# Antibody Fv substitutions against a Streptomyces LuxR-type regulator

The target is a LuxR C-terminal-related transcriptional regulator from an unclassified Streptomyces, possibly one domain of it.

Target sequence: MWARAIFDLYWDRATPWPALARAAGSAVTSARQREILHELEAGYSQQQAARRLGLAERTVTKELAELRSELRARTLYQVMAWWGRSTERQLP

Starting Fv (numbered sequentially along each chain, with binder residues always marked HC for heavy or LC for light): VH: EVQLVESGGGLVQPGGSLRLSCAASGFTFSKYNMNWVRQAPGKGLEWVSYISKSGKVMYYADSVKGRFTISRDNAKNSLYLQMNSLRAEDTAVYYCAREDVDKNFAMYMDHWGQGTLVTVSS VL: DIQLTQSPSSLSASVGDRVTITCQASQDIDSYVNWYQQKPGKAPKLLIYDASKLHTGVPSRFSGSGSGTDFTFTISSLQPEDIATYYCQQDYSNSTLTFGGGTKVEIK

In silico complex, binder last:
């Protein structure tokens, strides 16, 4: 039987893949939206984010508008403030 | 014609529970954010709760956090408010309201139901 | 939370009078104010959104103006059917909606 300290360390490091998949499925953000938000958080413009992700600029605009509607956020600043405090930043 | 019809109001004792429903018709329910707004007898309007069109984002007034749960079933064109641990101050007419958004992200409640009365009294 | 203070809390005016109601926000909320009318025993009805935009079907005697912290709602010529309580509401906050205390309008 493993010592409790080894057990606790092992479980902390090994987040189960099914739990991560379930968390992503219930997330407010989509995977594409999270990719865009990571680029913006890194300081890239929407145009730069589109180029870096291989997306049309209109796709980036639509994804951000959809997220703004969901969050009742009328500005991108409000979305980024929410994102900076969100655990969804850790999802794939 | 856009219609919102609340139901499930009634008399309940303090500490009790009640579930309100709002049936939507005449529009594509899944495309609209929704709110609950209440009005105590002889008083003004008080916002209660918000739910996004996907059902994934929910906001609550501080006065109801932890006691009320907003939900929606887009397949049934229905909005719900589960009210637990009811208090006398929750006595009000409860309205469901549809939220619309213009192109500049101004948000407003453009259609309201008739309301359903909740009375919390011993 | 954003607080909205309406003034006056009630008023009485004659048919044909110009009626003005004010709404003051506790912080700058840009133009994000809506105005609702509630007739006795009825649900609220949207009149004005985004401070000054008339909702579809609303008579042109109703208007709104203002930005920042100070907003005004006006009925240019009061009609008997305008007996109601009027509410301002902010939609600046994404997570908390707030109404003013209301202004009851009566006919003399």
């Amino acid at each position: 039987m493993w010592a409790r300290a080894i057990f606790d360390l092992y479980w902390d490091r090994a987040t189960p893949w099914p739990a991560l998949a379930r968390a992503a499925g219930s997330a407010v953000t989509s995977a594409r939206q999270r990719e865009i938000l990571h680029e913006l958080e890194a300081g890239y413009s929407q145009q730069q984010a589109a180029r870096r992700l291989g997306l049309a600029e209109r796709t980036v605009t639509k994804e951000l508008a959809e997220l703004r509607s969901e969050l009742r956020a009328r500005t991108l600043y409000q979305v980024m403030a929410w994102w900076g405090r969100s655990t969804e930043r850790q999802l794939p | 014609e856009v219609q919102l019809v609340e139901s499930g109001g009634g008399l309940v004792q303090p500490g009790g529970s009640l579930r309100l429903s709002c049936a939507a018709s005449g529009f594509t329910f899944s495309k609209y954010n929704m709110n609950w707004v209440r009005q105590a007898p002889g008083k003004g309007l008080e916002w209660v709760s918000y739910i996004s069109k996907s059902g994934k984002v929910m906001y609550y007034a501080d006065s109801v956090k932890g006691r009320f749960t907003i939900s929606r079933d887009n397949a049934k064109n229905s909005l719900y408010l589960q009210m637990n641990s009811l208090r006398a101050e929750d006595t009000a007419v409860y309205y469901c309201a549809r939220e619309d958004v213009d192109k500049n992200f101004a948000m407003y409640m453009d259609h309201w139901g008739q309301g359903t009365l909740v009375t919390v009294s011993s | 939370d954003i607080q909205l203070t309406q003034s006056p809390s009630s008023l009485s005016a004659s048919v044909g009078d110009r009626v003005t109601i004010t709404c003051q926000a506790s912080q700058d909320i840009d133009s994000y104010v809506n105005w609702y009318q509630q007739k006795p025993g009825k649900a609220p009805k949207l009149l004005i959104y985004d401070a000054s935009k008339l909702h579809t079907g609303v008579p042109s005697r109703f208007s709104g103006s203002g930005s920042g912290t100070d907003f005004t709602f006006t009925i240019s010529s009061l009609q008997p059917e305008d007996i109601a309580t009027y509410y301002c509401q902010q939609d600046y906050s994404n997570s908390t909606l707030t109404f003013g205390g209301g202004t009851k309008v009566e006919i003399k």

All structures and binding effects here are computed, not measured.

## CDR-L3, CDR-H2 and CDR-H3

Round 1 makes LC S93D in CDR-L3, where the serine backbone hydrogen-bonds to target Arg72. Here the substitution raises predicted binding, and the variant becomes the parent. LC Asp93 only grazes Arg72 and Arg74, so the gain may come from general attraction between its negative charge and these arginines.

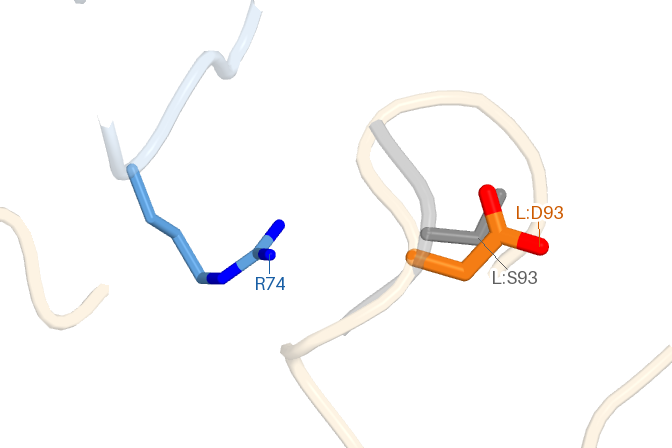
LC S93D beside target Arg74, with the old side chain gray, the new one orange and target residues blue. Dashes in these pictures mark polar contacts in a single prediction; some don't hold up in repeat predictions, and the text doesn't count them.

Round 2 combines HC Y50F, HC Y59W and LC Y92G. HC Tyr50 hydrogen-bonds to the Ser69 and Glu70 backbones, HC Tyr59 to that of Leu71, and both lie against Arg72; LC Tyr92 contacts Arg74. The variant is predicted to outperform the parent and replaces it. HC Phe50 stays on Arg72, HC Trp59 brushes Leu71 and Trp82, and the LC Gly92 backbone bonds to Gln78. LC Asp50 gains a salt bridge to Arg74. The individual contributions cannot be separated yet.

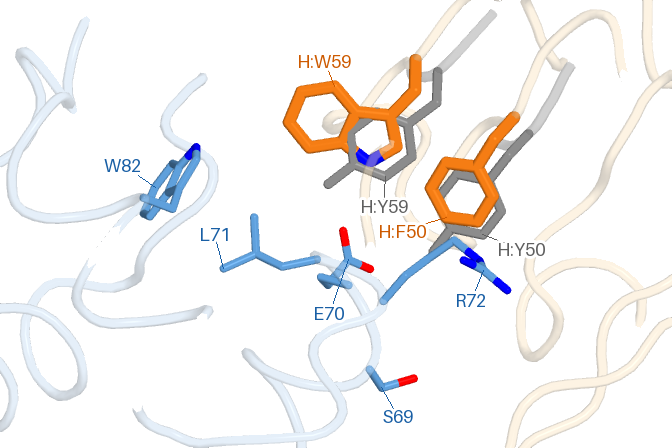
HC Y50F and Y59W with target Ser69, Glu70, Leu71, Arg72 and Trp82.

Round 3 pairs HC M107Y in CDR-H3 with LC L97W; both old side chains rest on Arg72. The pair enhances predicted affinity and is carried forward. HC Tyr107 hydrogen-bonds to the Arg68 and Ala73 backbones and lies along Arg72, Ala73 and Arg74. LC Trp97 stays against Arg72, which gains a hydrogen bond from HC Asn35. Aromatic rings suit arginine's flat, charged end, so together they probably enclose it better.

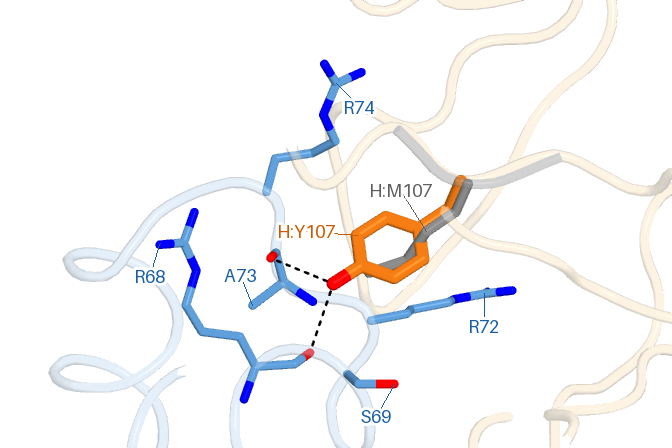
HC M107Y with target Arg68, Ser69, Arg72, Ala73 and Arg74.

Round 4 restores two CDR-H2 tyrosines with HC F50Y and HC W59Y, replacing rings that sit on Arg72 and Leu71, respectively. The pair appears strongly detrimental to predicted binding and is dropped. The tyrosines recover their hydrogen bonds to the target backbone, but HC positions 57 and 59 stop packing against Leu71, and the LC Asp50 bridge to Arg74 goes. Nonpolar cover of Leu71 may matter more than those bonds.

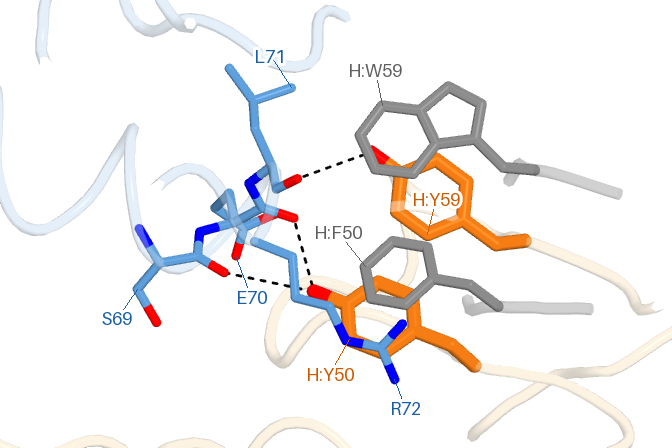
HC F50Y and W59Y with target Ser69, Glu70, Leu71 and Arg72.

Round 5 takes HC F50Y alone, adding a hydroxyl to the ring on Arg72. Its computed effect on binding is essentially null, and the parent stays. HC Tyr50 keeps that contact and bonds to the Glu70 backbone, with no evident benefit. This points to HC W59Y as the main liability in round 4, at least alongside HC Tyr50.

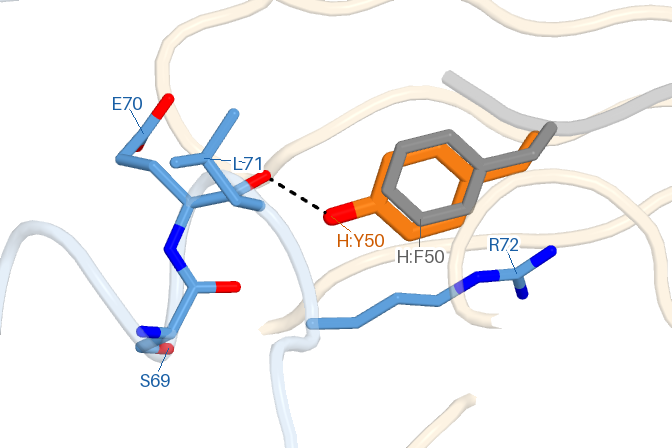
HC F50Y with target Ser69, Glu70, Leu71 and Arg72.

Round 6 makes HC F105I, HC Y107H and LC D91S. HC Phe105 covers helical Ala65 and Arg68, HC Tyr107 spans the Arg72–Arg74 loop, and LC Asp91 forms a salt bridge with Arg74. Here the set lowers predicted binding and is not kept. HC Ile105 reaches only Arg74, HC His107 only Arg72, and LC Ser91 offers a backbone bond to Arg74. The smaller CDR-H3 side chains plausibly leave too much of the helix end uncovered.

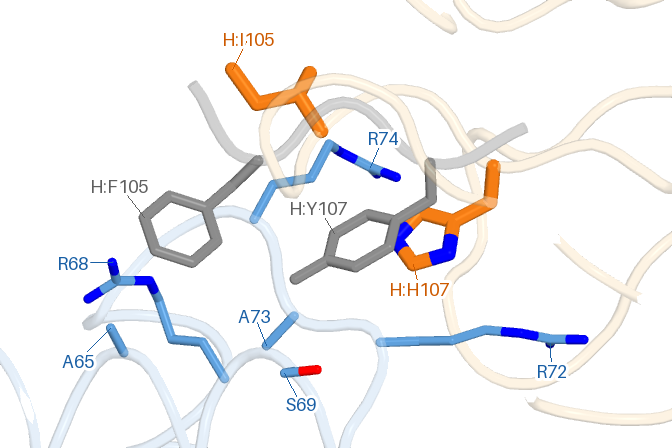
HC Y107H and F105I with target Ala65, Arg68, Ser69, Arg72, Ala73 and Arg74.

## The Ser26–Val28 edge and the Arg72 surroundings

Round 7 combines HC K56Y and HC V101L. HC Lys56 lies against Ser26 and Val28 and hydrogen-bonds to the Ala27 backbone, while HC Val101 has no stable contact. The variant is predicted to perform far worse than the parent and is discarded. HC Tyr56 covers Ser26 through Val28 without the bond, and HC Leu101 meets Ser69. Backbone bonds to Arg74 and Gln78 also disappear. Losing the lysine's bond may contribute, though neither substitution is isolated.

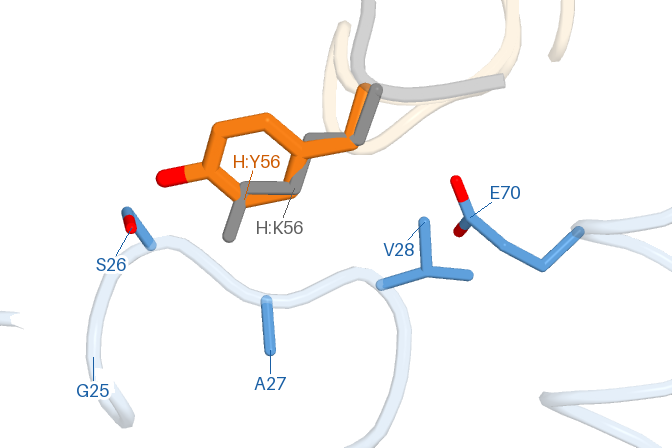
HC K56Y with target Gly25, Ser26, Ala27, Val28 and Glu70.

Round 8 makes HC N35Q in CDR-H1, lengthening an amide that hydrogen-bonds to Arg72. The substitution sharply reduces predicted affinity and is rejected. HC Gln35 holds no stable target contact, HC Asn33 loses its bond to Ser69, and HC Val57 and HC Trp59 leave Leu71. One extra methylene seems enough to upset the fit around Arg72.

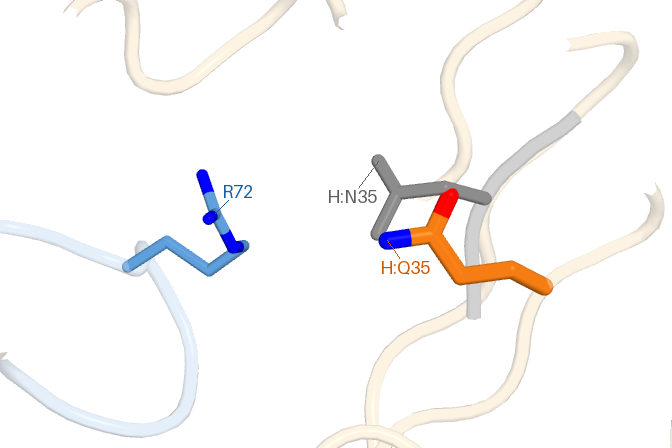
HC N35Q beside target Arg72.

Round 9 pairs HC N35R with LC D91P, replacing partners of Arg72 and Arg74, respectively. The combination appears highly detrimental to modelled binding, so the parent stands. HC Arg35 puts positive charge next to Arg72, LC Pro91 bonds to Arg72 through its backbone, and the salt bridge from HC Lys53 to Glu66 is lost. Repulsion is plausible, but round 8 suggests that extra length alone could hurt, and the proline may add to the cost.

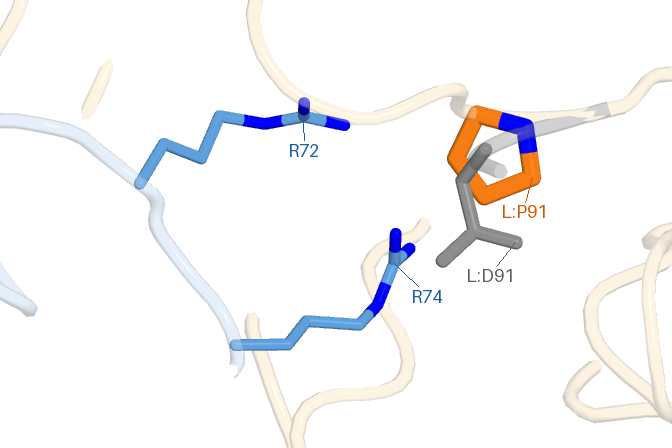
LC D91P with target Arg72 and Arg74, the old binder laid onto the new pose.

Round 10 makes HC F50L, exchanging the ring on Arg72 for a branched aliphatic group. Its predicted effect on binding is unfavorable, and it is dropped. HC Leu50 still touches Arg72, but HC Asn33, HC Asn35 and HC Lys53 lose polar links to Ser69, Arg72 and Glu66, respectively. Since phenylalanine and tyrosine perform alike, a flat ring is probably what this position needs.

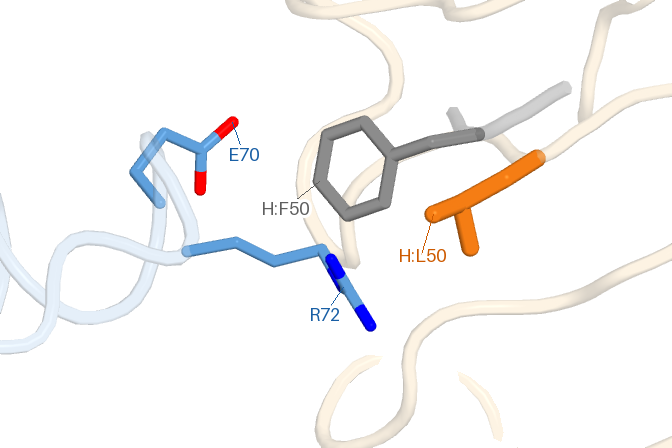
HC F50L with target Glu70 and Arg72.

## The CDR3 loops and CDR-L1

Round 11 combines HC V101K and LC G92Y. The valine has no lasting contact, and the glycine backbone bonds to Gln78. Here the pair keeps predicted binding about steady, and the parent is retained. HC Lys101 reaches Ser69, while LC Tyr92 preserves the Gln78 bond. That bond uses the main chain, which may explain the apparent tolerance for a large side chain.

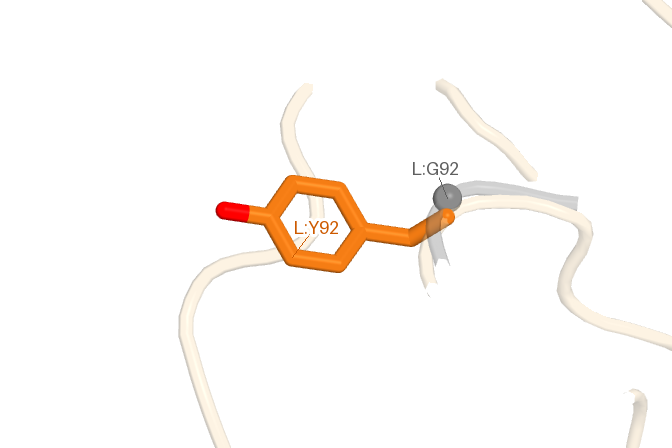
LC G92Y, with no target residue close enough to be drawn.

Round 12 makes HC A106K and LC S95P, at residues that only skim Arg74 and Arg72, respectively. The variant performs below the parent in the prediction and is set aside. HC Lys106 finds no stable partner. The LC Pro95 backbone bonds to Arg72, but Arg74 loses its links to HC Phe105 and LC Asp50. Added positive charge near Arg74, or a stiffened CDR-L3, could be responsible.

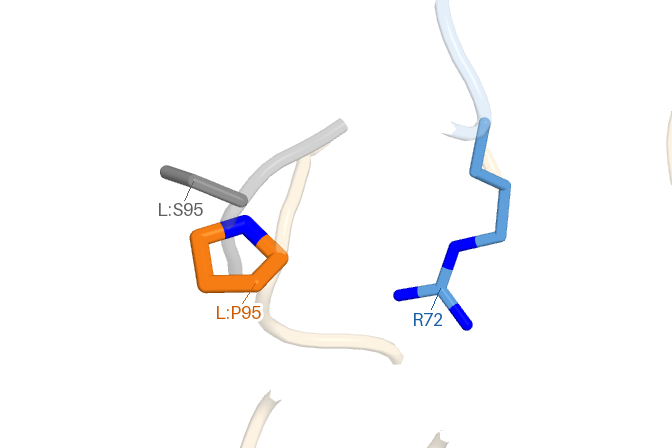
LC S95P beside target Arg72.

Round 13 pairs HC Y107T with LC D91Y. The HC tyrosine stretches across Arg72, Ala73 and Arg74, and the LC aspartate forms a salt bridge with Arg74. The pair reduces predicted affinity and is not kept. HC Thr107 has no sustained contact, and LC Tyr91 makes only a backbone bond to Arg74. As in round 6, shrinking HC position 107 is a likely cause, although both rounds also change LC Asp91.

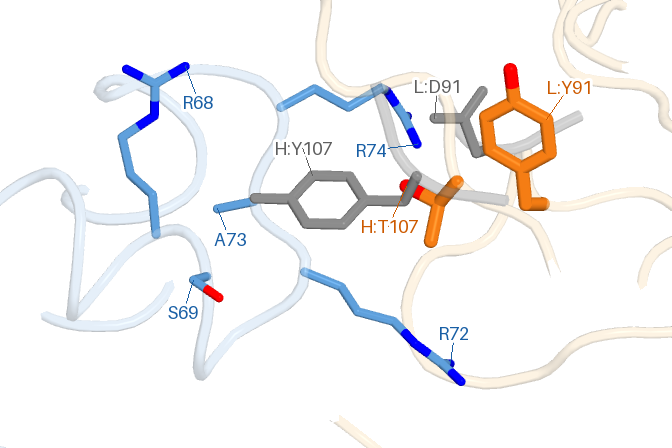
HC Y107T and LC D91Y with target Arg68, Ser69, Arg72, Ala73 and Arg74.

Round 14 makes HC E99D, shortening the CDR-H3 acid that lies against Arg72 and forms a salt bridge with it. This appears detrimental to predicted binding, and the glutamate stays. HC Asp99 keeps the bridge, yet HC Asn35 loses Arg72 and HC Trp59 loses Leu71. The glutamate's reach probably holds Arg72 where the neighboring contacts can also form.

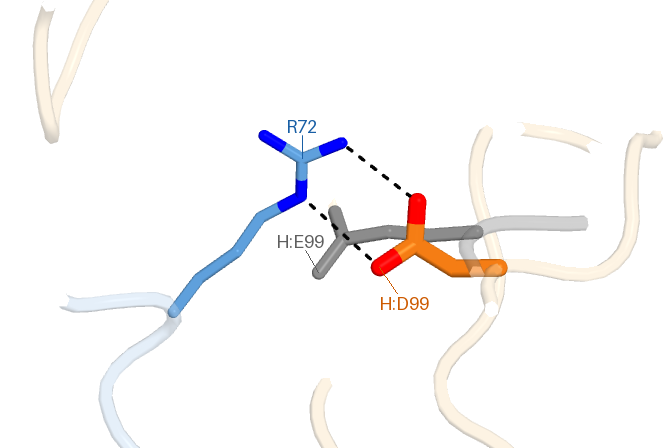
HC E99D beside target Arg72.

Round 15 combines LC Y32A in CDR-L1 with LC D91T. The tyrosine lies against Arg74, and the aspartate pairs with its charge. The computed effect on binding is favorable, and the variant becomes the parent. LC Ala32 still touches Arg74, LC Thr91 hardly does, and the HC Phe105 backbone bond to it disappears. These contacts do not explain the gain, but the LC Asp91 bridge is evidently dispensable in this combination.

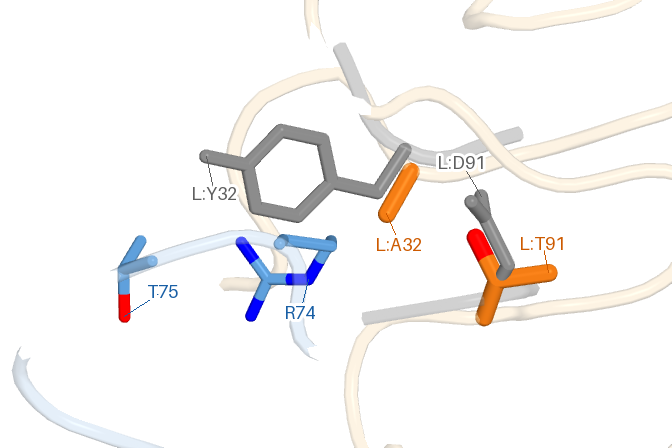
LC Y32A and D91T with target Arg74 and Thr75.

## Contacts from Glu70 to Gln78

Round 16 makes HC S54G, LC G92R and LC N94P. HC Ser54 hydrogen-bonds to Glu70 through side chain and backbone, LC Gly92 bonds to Gln78, and LC Asn94 bonds to the Leu71 backbone and Arg72 while touching Ala73 and Gln78. Here the set lowers predicted binding and is dropped. HC Gly54 scarcely meets Glu70, LC Pro94 gives up Leu71 and Ala73, and LC Arg92 keeps the Gln78 bond. The lost hydrogen bonds offer a likely, though unisolated, explanation.

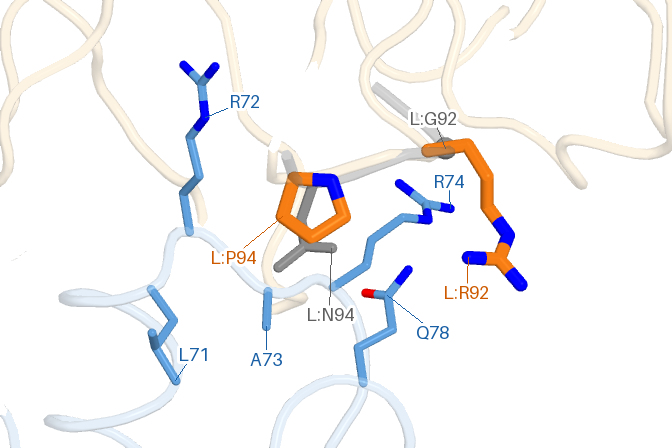
LC N94P and G92R with target Leu71, Arg72, Ala73, Arg74 and Gln78.

Round 17 pairs HC Y107F with LC G92W. The tyrosine covers the Arg72 loop and bonds to the Arg68 and Ala73 backbones; the glycine bonds to Gln78. The variant is predicted to perform on par with the parent, which stays. HC Phe107 lies against Ser69, Arg72 and Ala73 without those bonds, while LC Trp92 keeps Gln78 and adds contact with Arg74. The ring may matter more than its hydroxyl, unless the tryptophan offsets a loss.

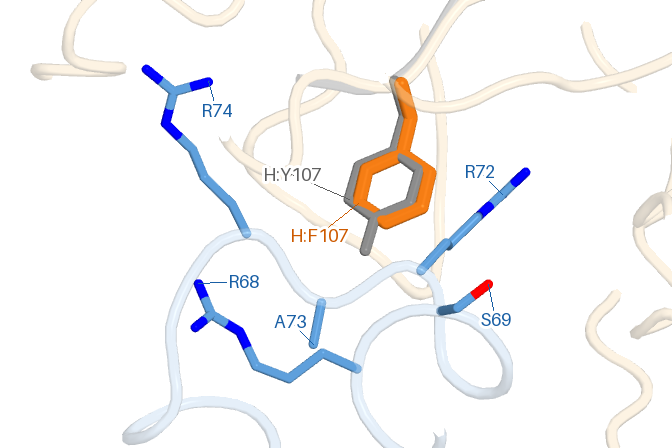
HC Y107F with target Arg68, Ser69, Arg72, Ala73 and Arg74.

Round 18 makes HC F105G and LC W97L. The phenylalanine covers Ala65, Arg68 and Arg74, and the tryptophan flanks Arg72. The pair reduces predicted affinity and is not adopted. HC Gly105 only brushes Arg74, which also loses contact with HC Tyr107 and LC Ala32, while LC Leu97 remains on Arg72. Less aromatic surface probably loosens the fit around both arginines.

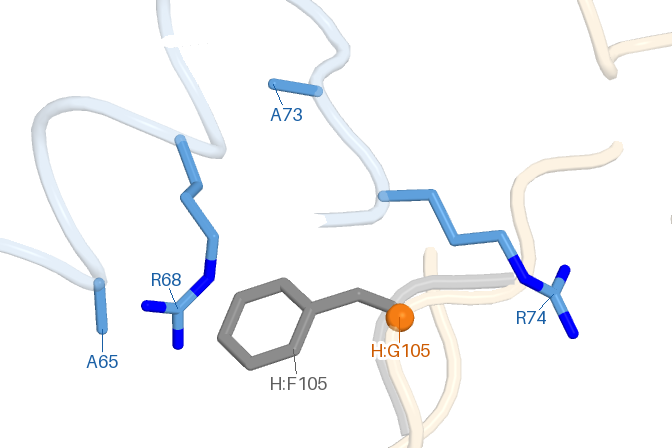
HC F105G with target Ala65, Arg68, Ala73 and Arg74.

## The design and the target's preferences

The best design is the round 15 variant, carrying HC Y50F, Y59W and M107Y with LC Y32A, D91T, Y92G, S93D and L97W. It is predicted to bind far better than the starting Fv, with a confidently modelled interface.

Its sequence: VH: EVQLVESGGGLVQPGGSLRLSCAASGFTFSKYNMNWVRQAPGKGLEWVSFISKSGKVMWYADSVKGRFTISRDNAKNSLYLQMNSLRAEDTAVYYCAREDVDKNFAYYMDHWGQGTLVTVSS VL: DIQLTQSPSSLSASVGDRVTITCQASQDIDSAVNWYQQKPGKAPKLLIYDASKLHTGVPSRFSGSGSGTDFTFTISSLQPEDIATYYCQQTGDNSTWTFGGGTKVEIK

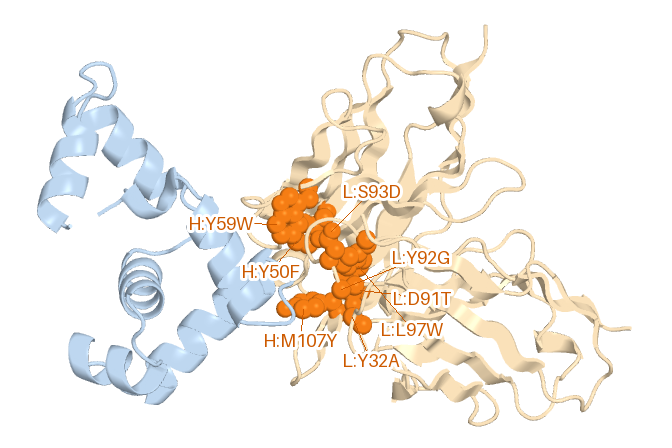
The whole complex, with the target pale blue, the binder pale orange and side chains that differ from the start as orange spheres.

The predictions favor a binder built around target Arg72, with a full-length acid at HC Glu99, a short amide at HC Asn35, and aromatic rings at HC position 50 and probably HC 107 and LC 97. Target Leu71 appears to prefer nonpolar cover from HC Trp59 and HC Val57, and the Ala65–Arg68 helix face a ring such as HC Phe105.

Along the rim, the favored design keeps HC Lys53 on Glu66, HC Ser52 and HC Ser54 on Glu70, HC Lys56 on the Ala27 backbone and LC Asn94 on the Leu71 backbone, though none is tested alone. Near Arg74, the predictions favor LC Asp93 and the smaller pair LC Ala32 and LC Thr91, while LC position 92 seems to accept glycine or an aromatic.

They argue against lengthening HC Asn35, shortening HC Glu99, replacing the central rings with smaller side chains and, less certainly, adding positive charge beside the target's arginines. An extra hydrogen bond is not in itself a predicted gain, especially where it comes at the expense of packing on Leu71.